# Shaping a nanobody against a bacterial clan AA aspartic protease

A valine on one strand of the target, a bacterial clan AA aspartic protease, lies under three side chains of the starting binder, a nanobody. Every structure and outcome here is a computed prediction, and none comes from an assay.

Target sequence: MISGSVRNREAIIEIEVSAPGQPPQQVAAVIDTGYNGYLTLPGQLVTALRLPFVGHRRGTLADGSVTRLDVYLATVPWHGHPKEVLISQAAGAPLIGMSLLDGSRMTVDVVDGGDVTIDELP

Starting nanobody: QVQLVESGGGLVQAGGSLRLSCGASGTTIEILSMGWYRQASGKQRELVASIYPDGDTIYADSVKGRFTISRDNAKNTVYLQMNSLKPEDTAVYYCKALDVDGDDMRTYWGQGTQVTVSS

Backbone model:
Amino acid sequence: MISGSVRNREAIIEIEVSAPGQPPQQVAAVIDTGYNGYLTLPGQLVTALRLPFVGHRRGTLADGSVTRLDVYLATVPWHGHPKEVLISQAAGAPLIGMSLLDGSRMTVDVVDGGDVTIDELP
Amino acid sequence: QVQLVESGGGLVQAGGSLRLSCGASGTTIEILSMGWYRQASGKQRELVASIYPDGDTIYADSVKGRFTISRDNAKNTVYLQMNSLKPEDTAVYYCKALDVDGDDMRTYWGQGTQVTVSS
């Protein structure tokens, strides 16, 4: 069972993020069901963890122009097992998207300090 | 269909060397993340070395300085040069490919090749 809490009207969990075969770092991440990817991390954290580059995706910059955005690989313990996840670089808080949540039931008591639980679906 | 075939395993004395090869078909390894994993009897599969599309590499601490991953894009083949082998390196070695397309990823594994290091 994965758990966390609601703070500042955000559902937050602590996850361990590492480069493949390397020691992890604890990361507080916000659950964002509007994000369809796995996990976003700010660039400083991508660099500090030495996450390997694994590909590209299309992205839109703040001025509306389209560019290639780098995609990185990380390992996250998820439901008791190491899971490979794709990392998109984005400013701000790390976000957990629907691709990481796939196969889970999330329950959120939407109040300050409320419980967040993520259980594996059968 | 993507297929990965490992070769180059065998029996070797401690302190010796082996070179593993992973030939790929049905894909082009230049744009993939490629890796070597190993599984000793009764243990979990663990990362040994990996090489990424930009040429960056990662090694397990237990093999740093002794093992080298490389690739030959013209031959569509990934290599693991294993030097200064120890009995602890005895395992089945598996080749892995990771194909990333935007938010999607697909993992492929070879069938494995046995490496046995005698003391």
């Amino acid at each position: 069972m994965i758990s966390g809490s609601v703070r500042n009207r955000e559902a937050i969990i602590e996850i361990e993020v590492s480069a493949p075969g390397q020691p992890p770092q604890q990361v507080a991440a916000v659950i964002d069901t509007g994000y369809n990817g796995y996990l976003t991390l700010p660039g400083q954290l991508v660099t500090a963890l030495r996450l390997p580059f694994v590909g590209h995706r299309r992205g839109t910059l703040a001025d509306g122009s389209v560019t290639r955005l780098d995609v990185y690989l990380a390992t996250v313990p998820w439901h008791g097992h190491p899971k490979e996840v794709l990392i998109s670089q984005a400013a701000g808080a790390p976000l957990i998207g629907m691709s990481l949540l796939d196969g889970s039931r999330m329950t959120v008591d939407v109040v300050d300090g409320g419980d967040v639980t993520i259980d594996e679906l059968p | 269909q993507v297929q990965l075939v490992e070769s180059g395993g065998g029996l070797v004395q401690a302190g010796g060397s082996l070179r593993l090869s992973c030939g790929a078909s049905g894909t082009t390894i230049e744009i993939l993340s490629m890796g070597w994993y190993r599984q000793a009897s009764g243990k979990q599969r663990e990362l040994v070395a990996s090489i990424y599309p930009d040429g960056d590499t990662i090694y397990a601490d237990s093999v740093k300085g002794r093992f080298t991953i490389s690739r030959d894009n013209a031959k569509n083949t990934v290599y693991l040069q294993m030097n200064s082998l120890k009995p602890e390196d005895t395992a089945v070695y598996y080749c892995k490919a990771l194909d990333v397309d935007g938010d999607d990823m697909r993992t492929y594994w070879g069938q494995g090749t046995q490496v046995t290091v005698s003391s």

Numbering is sequential along each chain, without an antibody scheme. That valine is target Val54, and the nanobody approaches it with its binding loops CDR2 and CDR3. Residues belong to the nanobody unless marked as the target's. Each mutant is compared with the parent sequence, the best design up to that point.

## Tyrosine 52 to lysine, valine 100 to proline

Do these substitutions leave binding unchanged? No, predicted binding falls sharply. Tyr52 in CDR2 rests on target Pro52 and Val54, and Val100 in CDR3 on target Val54 and Leu86. The mutant has no reliable pose. A charge on this nonpolar patch or a proline constraining the loop could be responsible.

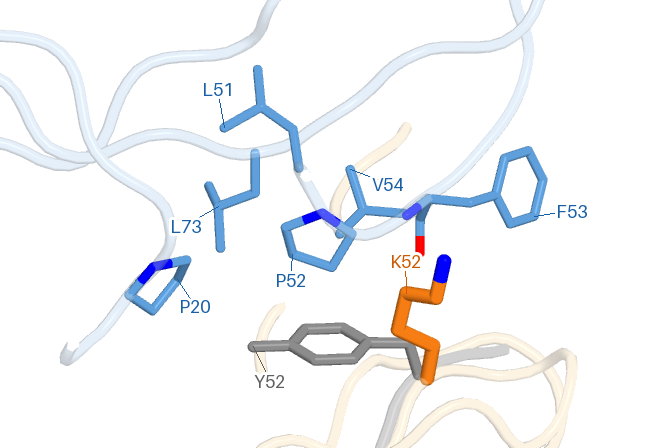
Tyrosine 52 to lysine, overlaid on the parent's pose near target Pro52 and Val54, with the old side chain gray, the new orange and target residues blue. Dashes in these pictures mark polar contacts in a single prediction; some don't hold up in repeat predictions, and the text doesn't count them.

## Valine 100 to glutamine, aspartate 104 to tyrosine

Is complex formation favoured or disfavoured by this pair? Neither; the prediction hardly moves. Gln100 keeps valine's contacts, adds target Gly55 and Val71, and hydrogen-bonds to the backbone of target His56. Removing water from its amide may offset those gains. Position 104, also in CDR3, only grazes target Leu86 with either residue.

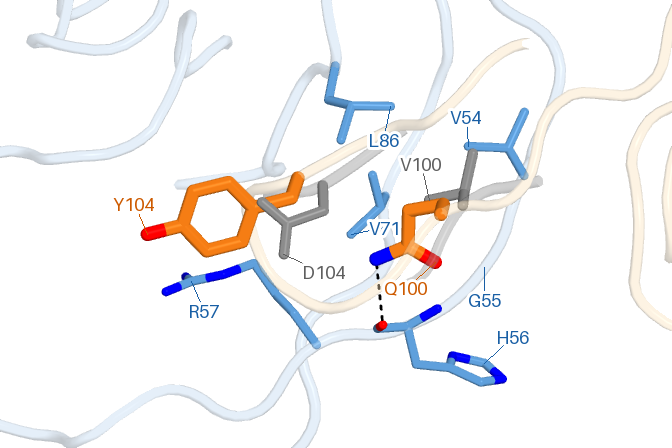
Valine 100 to glutamine and aspartate 104 to tyrosine, near target Val54, His56 and Leu86.

## Serine 33 to alanine, tyrosine 59 to phenylalanine

Does this mutant enhance affinity, reduce it or neither? It enhances predicted affinity and becomes the parent sequence. Each substitution removes a hydroxyl. Position 33 in CDR1 still just brushes target Val54, position 59 in CDR2 loses a faint touch on target Gln22, and Ile58 gains target Pro20. These small changes hardly explain the improvement.

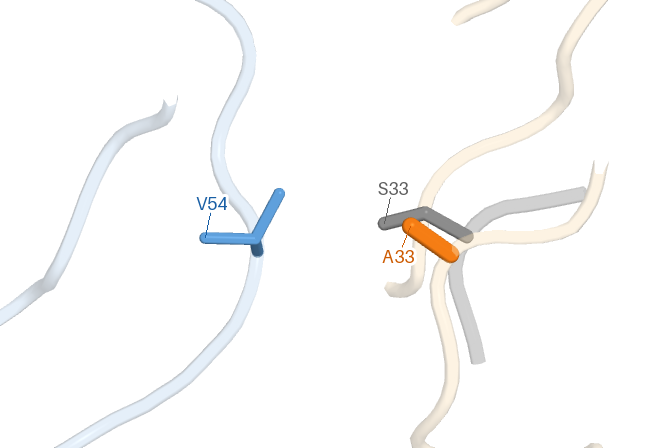
Serine 33 to alanine, beside target Val54.

## Tyrosine 52 to lysine, aspartate 103 to glutamine

If I introduce these two, does binding go down? Yes, it is predicted to drop steeply. Asp103 in CDR3 touches target Gly37 and forms a salt bridge with target Arg57, which neutral glutamine cannot do. No credible pose emerges, as with the earlier Lys52 mutant, casting suspicion on the lysine.

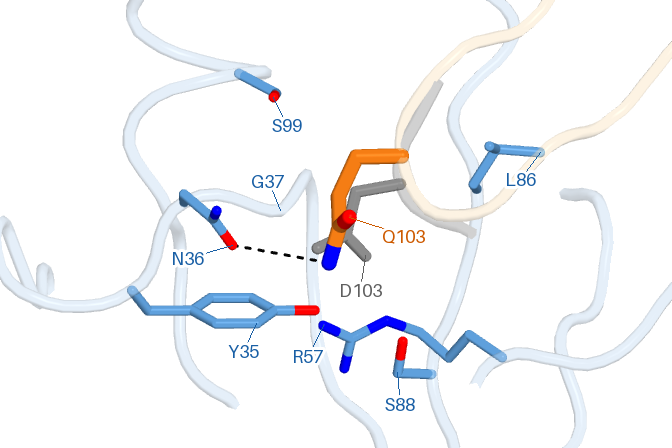
Aspartate 103 to glutamine, near target Gly37 and Arg57.

## Aspartate 54 to glutamate, methionine 105 to asparagine

Keep or toss this pair? Toss; predicted binding is far weaker. In the parent, Asp54 in CDR2 lies against target Phe53, and Met105 in CDR3 against target Tyr38, Glu84 and Leu86. The mutant cannot be placed confidently. Short, polar asparagine probably replaces methionine's packing poorly, though glutamate may contribute.

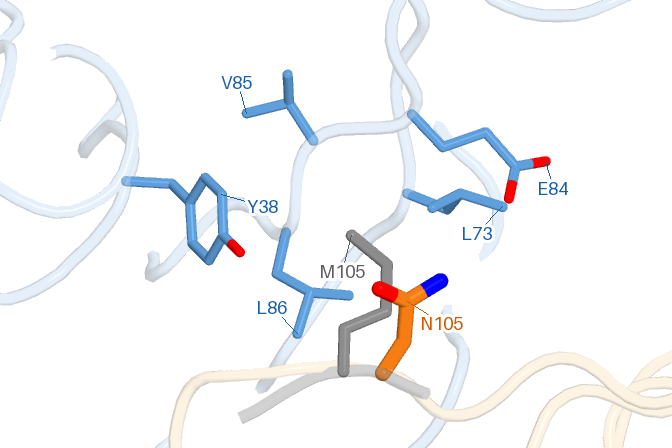
Methionine 105 to asparagine, near target Tyr38, Glu84 and Leu86.

## Aspartate 54 to phenylalanine, isoleucine 58 to asparagine

Does this mutant bind more tightly than the parent sequence? No, modelled binding is weaker. Phe54 meets target Phe53, as aspartate does. In CDR2, Asn58 exchanges isoleucine's packing on target Pro20 and Pro52 for a hydrogen bond to that Pro20's backbone, perhaps a poor trade beside nonpolar proline rings.

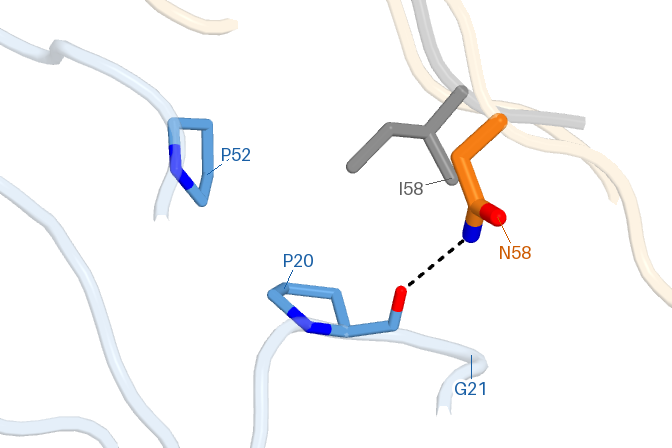
Isoleucine 58 to asparagine, near target Pro20 and Pro52.

## Glutamate 30 to serine, methionine 105 to proline

Is binding the same after these substitutions? No, computed binding drops heavily. Position 30 in CDR1 makes no lasting contact either way. Pro105 retains only target Leu86, the pose shifts, and Asp103 loses its salt bridge to target Arg57. Proline may distort CDR3, outweighing new packing around target Val54.

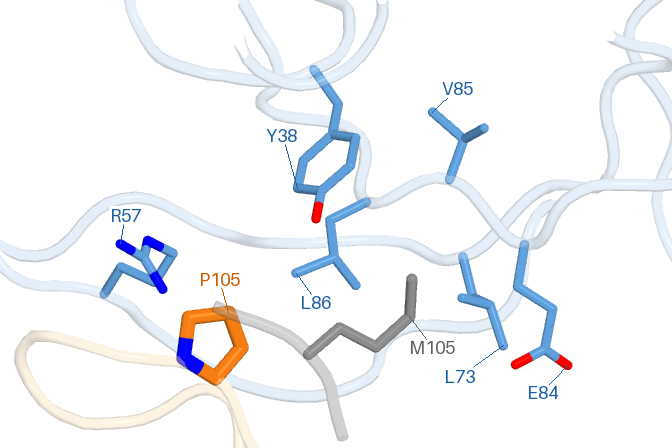
Methionine 105 to proline, near target Tyr38, Arg57 and Leu86.

## Aspartate 103 to tyrosine, arginine 106 to tyrosine

Do these tyrosines favour or disfavour the complex? They favour it in the prediction, and both are carried forward. Tyr103 gives up the salt bridge but spreads over target Tyr35, Asn36, Gly37 and Arg57, hydrogen-bonding to the arginine. That broader fit is the likelier cause, since position 106 in CDR3 has no stable contact before or after. Leu98 also gains target Val54, and Met105 target Val85.

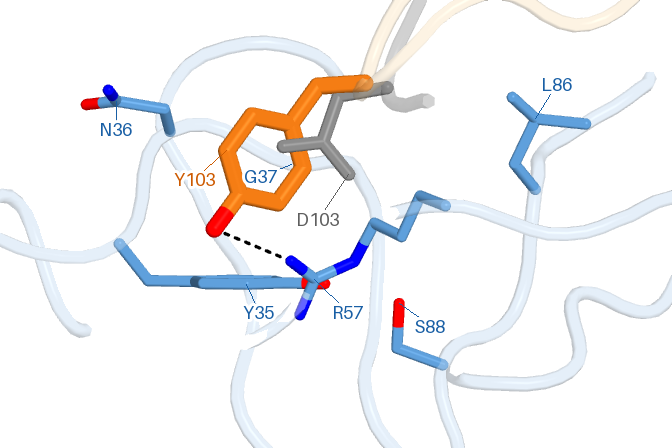
Aspartate 103 to tyrosine, among target Tyr35, Asn36, Gly37 and Arg57.

## Tyrosine 103 to alanine, methionine 105 to arginine

How would you categorise this mutant's effect on affinity? Strongly reducing, by prediction. Alanine removes the ring covering the target's Tyr35 to Gly37 loop, while arginine brings charge where methionine packs against target Tyr38, Glu84, Val85 and Leu86. Either could explain why no dependable pose remains.

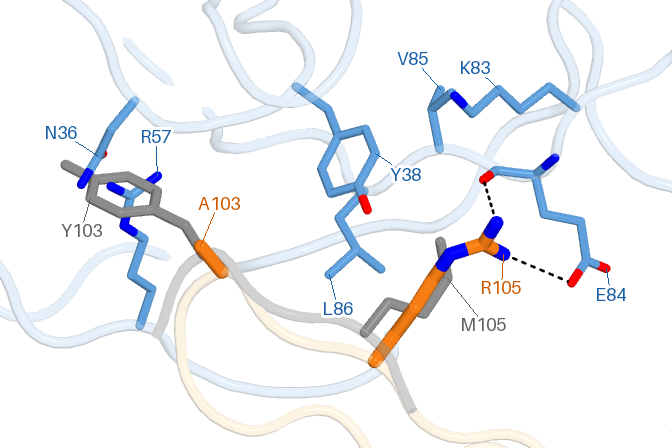
Tyrosine 103 to alanine and methionine 105 to arginine, near target Asn36, Arg57 and Leu86.

## Isoleucine 58 to tyrosine, aspartate 99 to glutamate

If I make these substitutions, does binding fall? No, predicted binding rises, making this the new parent sequence. Tyr58 keeps target Pro20 and trades target Pro52 for Gly21. A flat ring plausibly suits that proline and glycine loop. Position 99 in CDR3 makes no consistent contact with either side chain, though an indirect effect is possible.

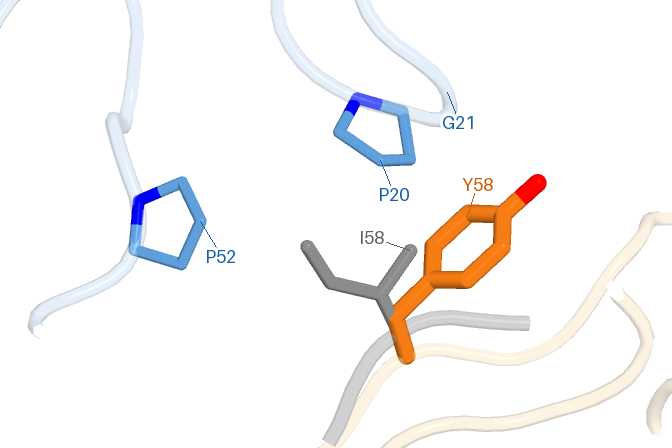
Isoleucine 58 to tyrosine, near target Pro20, Gly21 and Pro52.

## Proline 53 to isoleucine, aspartate 54 to arginine

Are these worth keeping for binding? No, it is predicted to worsen greatly. Pro53 in CDR2 touches target Phe53 and Val54; isoleucine holds only the valine, while Arg54 stays on the phenylalanine. Leu32 gains target Val54, but Ala33 and Val100 lose it, suggesting that proline helps seat the surrounding loops.

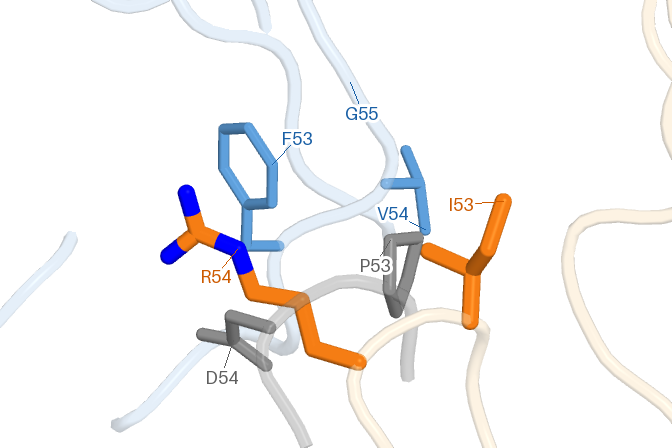
Proline 53 to isoleucine and aspartate 54 to arginine, beside target Phe53 and Val54.

## Leucine 98 to phenylalanine, valine 100 to leucine

Do these larger CDR3 side chains bind the target more tightly? No, expected binding is weaker. Phe98 keeps target Leu73 but loses target Val54. Leu100 adds target Gly55 to valine's contacts with target Val54, Val71 and Leu86. Since the longer glutamine is tolerated at 100, the ring at 98 seems the likelier misfit.

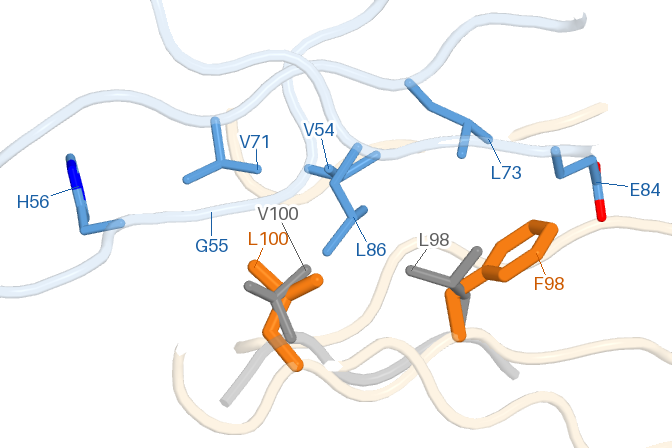
Leucine 98 to phenylalanine and valine 100 to leucine, near target Val54, Leu73 and Leu86.

## Aspartate 104 to tyrosine, methionine 105 to isoleucine

Does this pair leave binding as it is? No, predicted binding declines. Tyr104 again only skims target Leu86. Ile105 keeps that leucine but swaps target Glu84 for Val85, while Ala33 loses target Val54 and Val100 loses target Val71. Branched isoleucine may fit less well than flexible methionine.

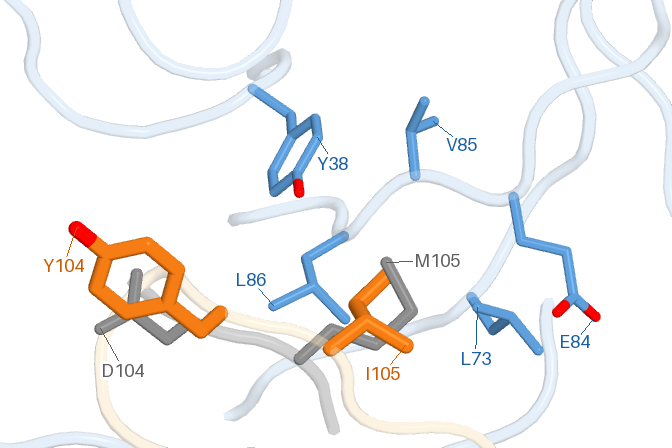
Aspartate 104 to tyrosine and methionine 105 to isoleucine, near target Glu84, Val85 and Leu86.

## Alanine 33 to valine, tyrosine 52 to histidine

Is the complex favoured or disfavoured here? Strongly disfavoured in the model. Val33 touches target Val54, as alanine does in this parent. His52 hydrogen-bonds to the backbone of target Phe53 but loses tyrosine's packing on target Pro52 and Val54, probably the greater cost. Tyr58 also slips from target Pro20 to Pro52.

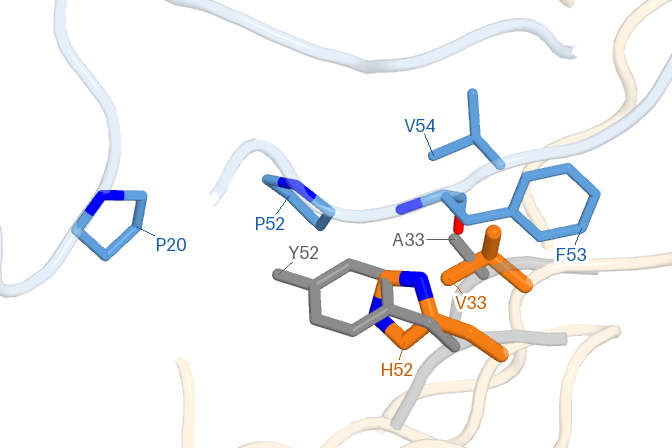
Alanine 33 to valine and tyrosine 52 to histidine, near target Pro52, Phe53 and Val54.

## Tyrosine 52 to leucine, tyrosine 103 to phenylalanine

Is this mutant affinity-enhancing, reducing or neutral? It greatly reduces predicted affinity. Leu52 reaches target Pro52 but not Val54, so being nonpolar may not suffice there. Phe103 preserves tyrosine's packing but, lacking the hydroxyl, loses the hydrogen bond to target Arg57.

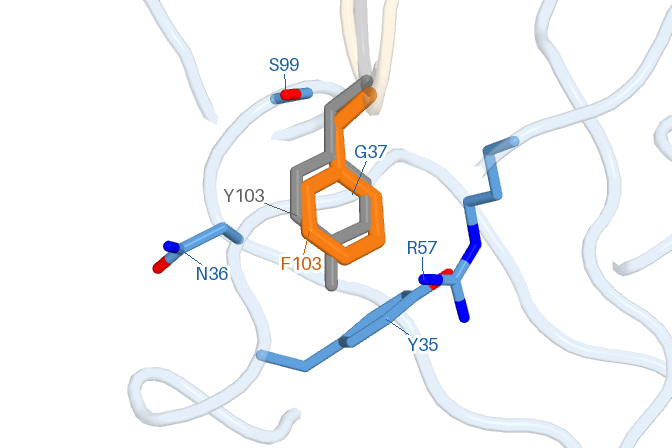
Tyrosine 103 to phenylalanine, near target Tyr35, Asn36 and Arg57.

## Proline 53 to tyrosine, aspartate 104 to valine

If I introduce these, does binding drop? Yes, steeply, according to the prediction. Tyr53 adds target Gly55 to proline's contacts. Val104 grazes target Tyr38 instead of Leu86, and the Met105 backbone hydrogen-bonds to that tyrosine. However, Ala33, Tyr52 and Val100 all lose target Val54, again suggesting that proline organises this cluster.

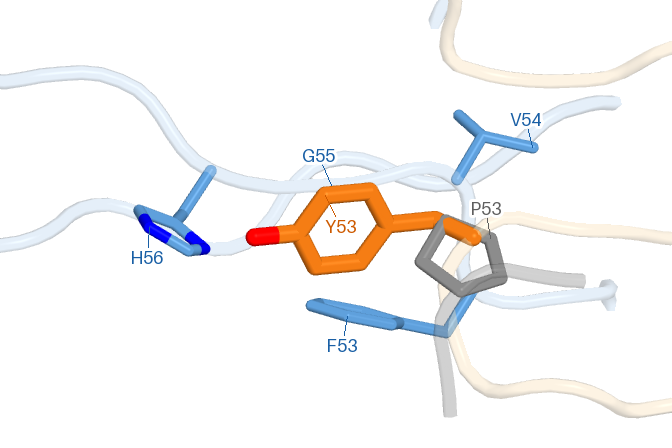
Proline 53 to tyrosine, beside target Phe53, Val54 and Gly55.

## Tyrosine 58 to glutamate, tyrosine 103 to phenylalanine

Keep or toss this mutant? Toss; computed binding worsens. Glu58 holds target Pro20 but loses Gly21, and framework Leu47 loses that proline. Phe103 again lacks the hydrogen bond to target Arg57. The decline is smaller than when Phe103 accompanies Leu52, hinting that position 52 is more demanding than 58.

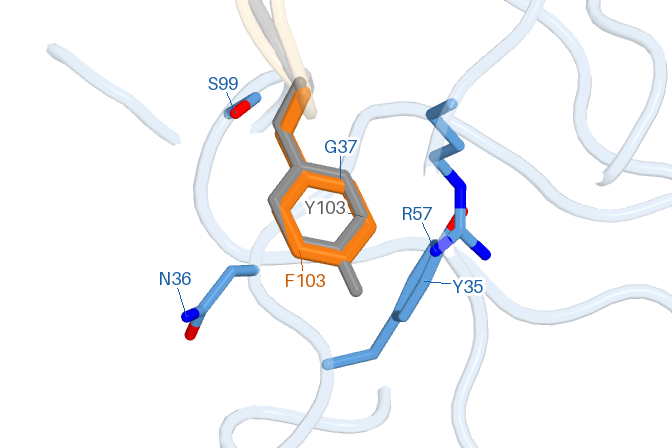
Tyrosine 103 to phenylalanine, beside target Gly37 and Arg57.

## Isoleucine 31 to valine, aspartate 104 to methionine

Does this mutant bind more tightly than its parent? No, predicted binding is essentially unchanged, and the parent stays. Either residue at 31 in CDR1 merely brushes target Val54, and Met104 grazes target Ser99 as well as Leu86. Both positions appear peripheral.

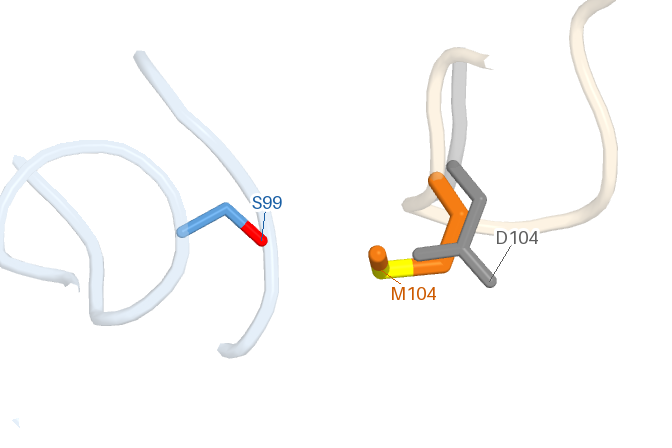
Aspartate 104 to methionine, near target Ser99.

## What does this target want from a binder?

The best design carries Ala33, Tyr58, Phe59, Glu99, Tyr103 and Tyr106. It has a confidently modelled interface and is predicted to bind far better than the starting nanobody.

Final nanobody: QVQLVESGGGLVQAGGSLRLSCGASGTTIEILAMGWYRQASGKQRELVASIYPDGDTYFADSVKGRFTISRDNAKNTVYLQMNSLKPEDTAVYYCKALEVDGYDMYTYWGQGTQVTVSS

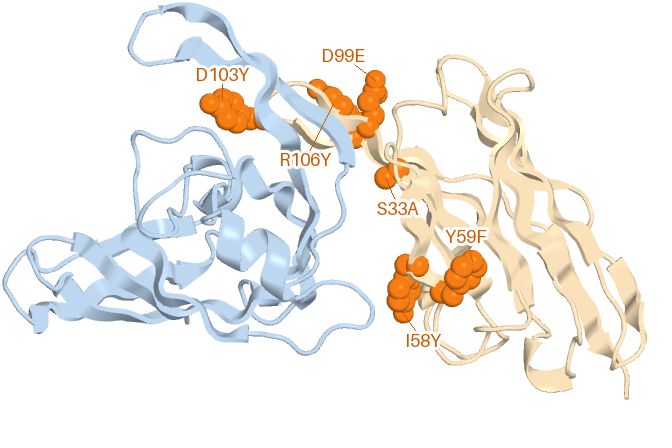
The final complex, with the target pale blue, the binder pale orange and side chains differing from the start as orange spheres.

Substitutions come in pairs, so individual roles are inferred. The predictions favour close, largely nonpolar packing around target Val54 from Ala33, aromatic Tyr52, rigid Pro53 and aliphatic Leu98 and Val100. They favour flexible Met105 on target Leu86, Tyr58 over target Pro20 and Gly21, and Tyr103, whose ring covers the target's Tyr35 to Gly37 loop while its hydroxyl reaches target Arg57. The untested salt bridge from Lys96 to target Glu84 persists.

They disfavour replacing Tyr52, Pro53 or Met105, putting a ring at 98, or putting asparagine or glutamate at 58. New hydrogen bonds do not appear to repay lost packing, especially on target Val54.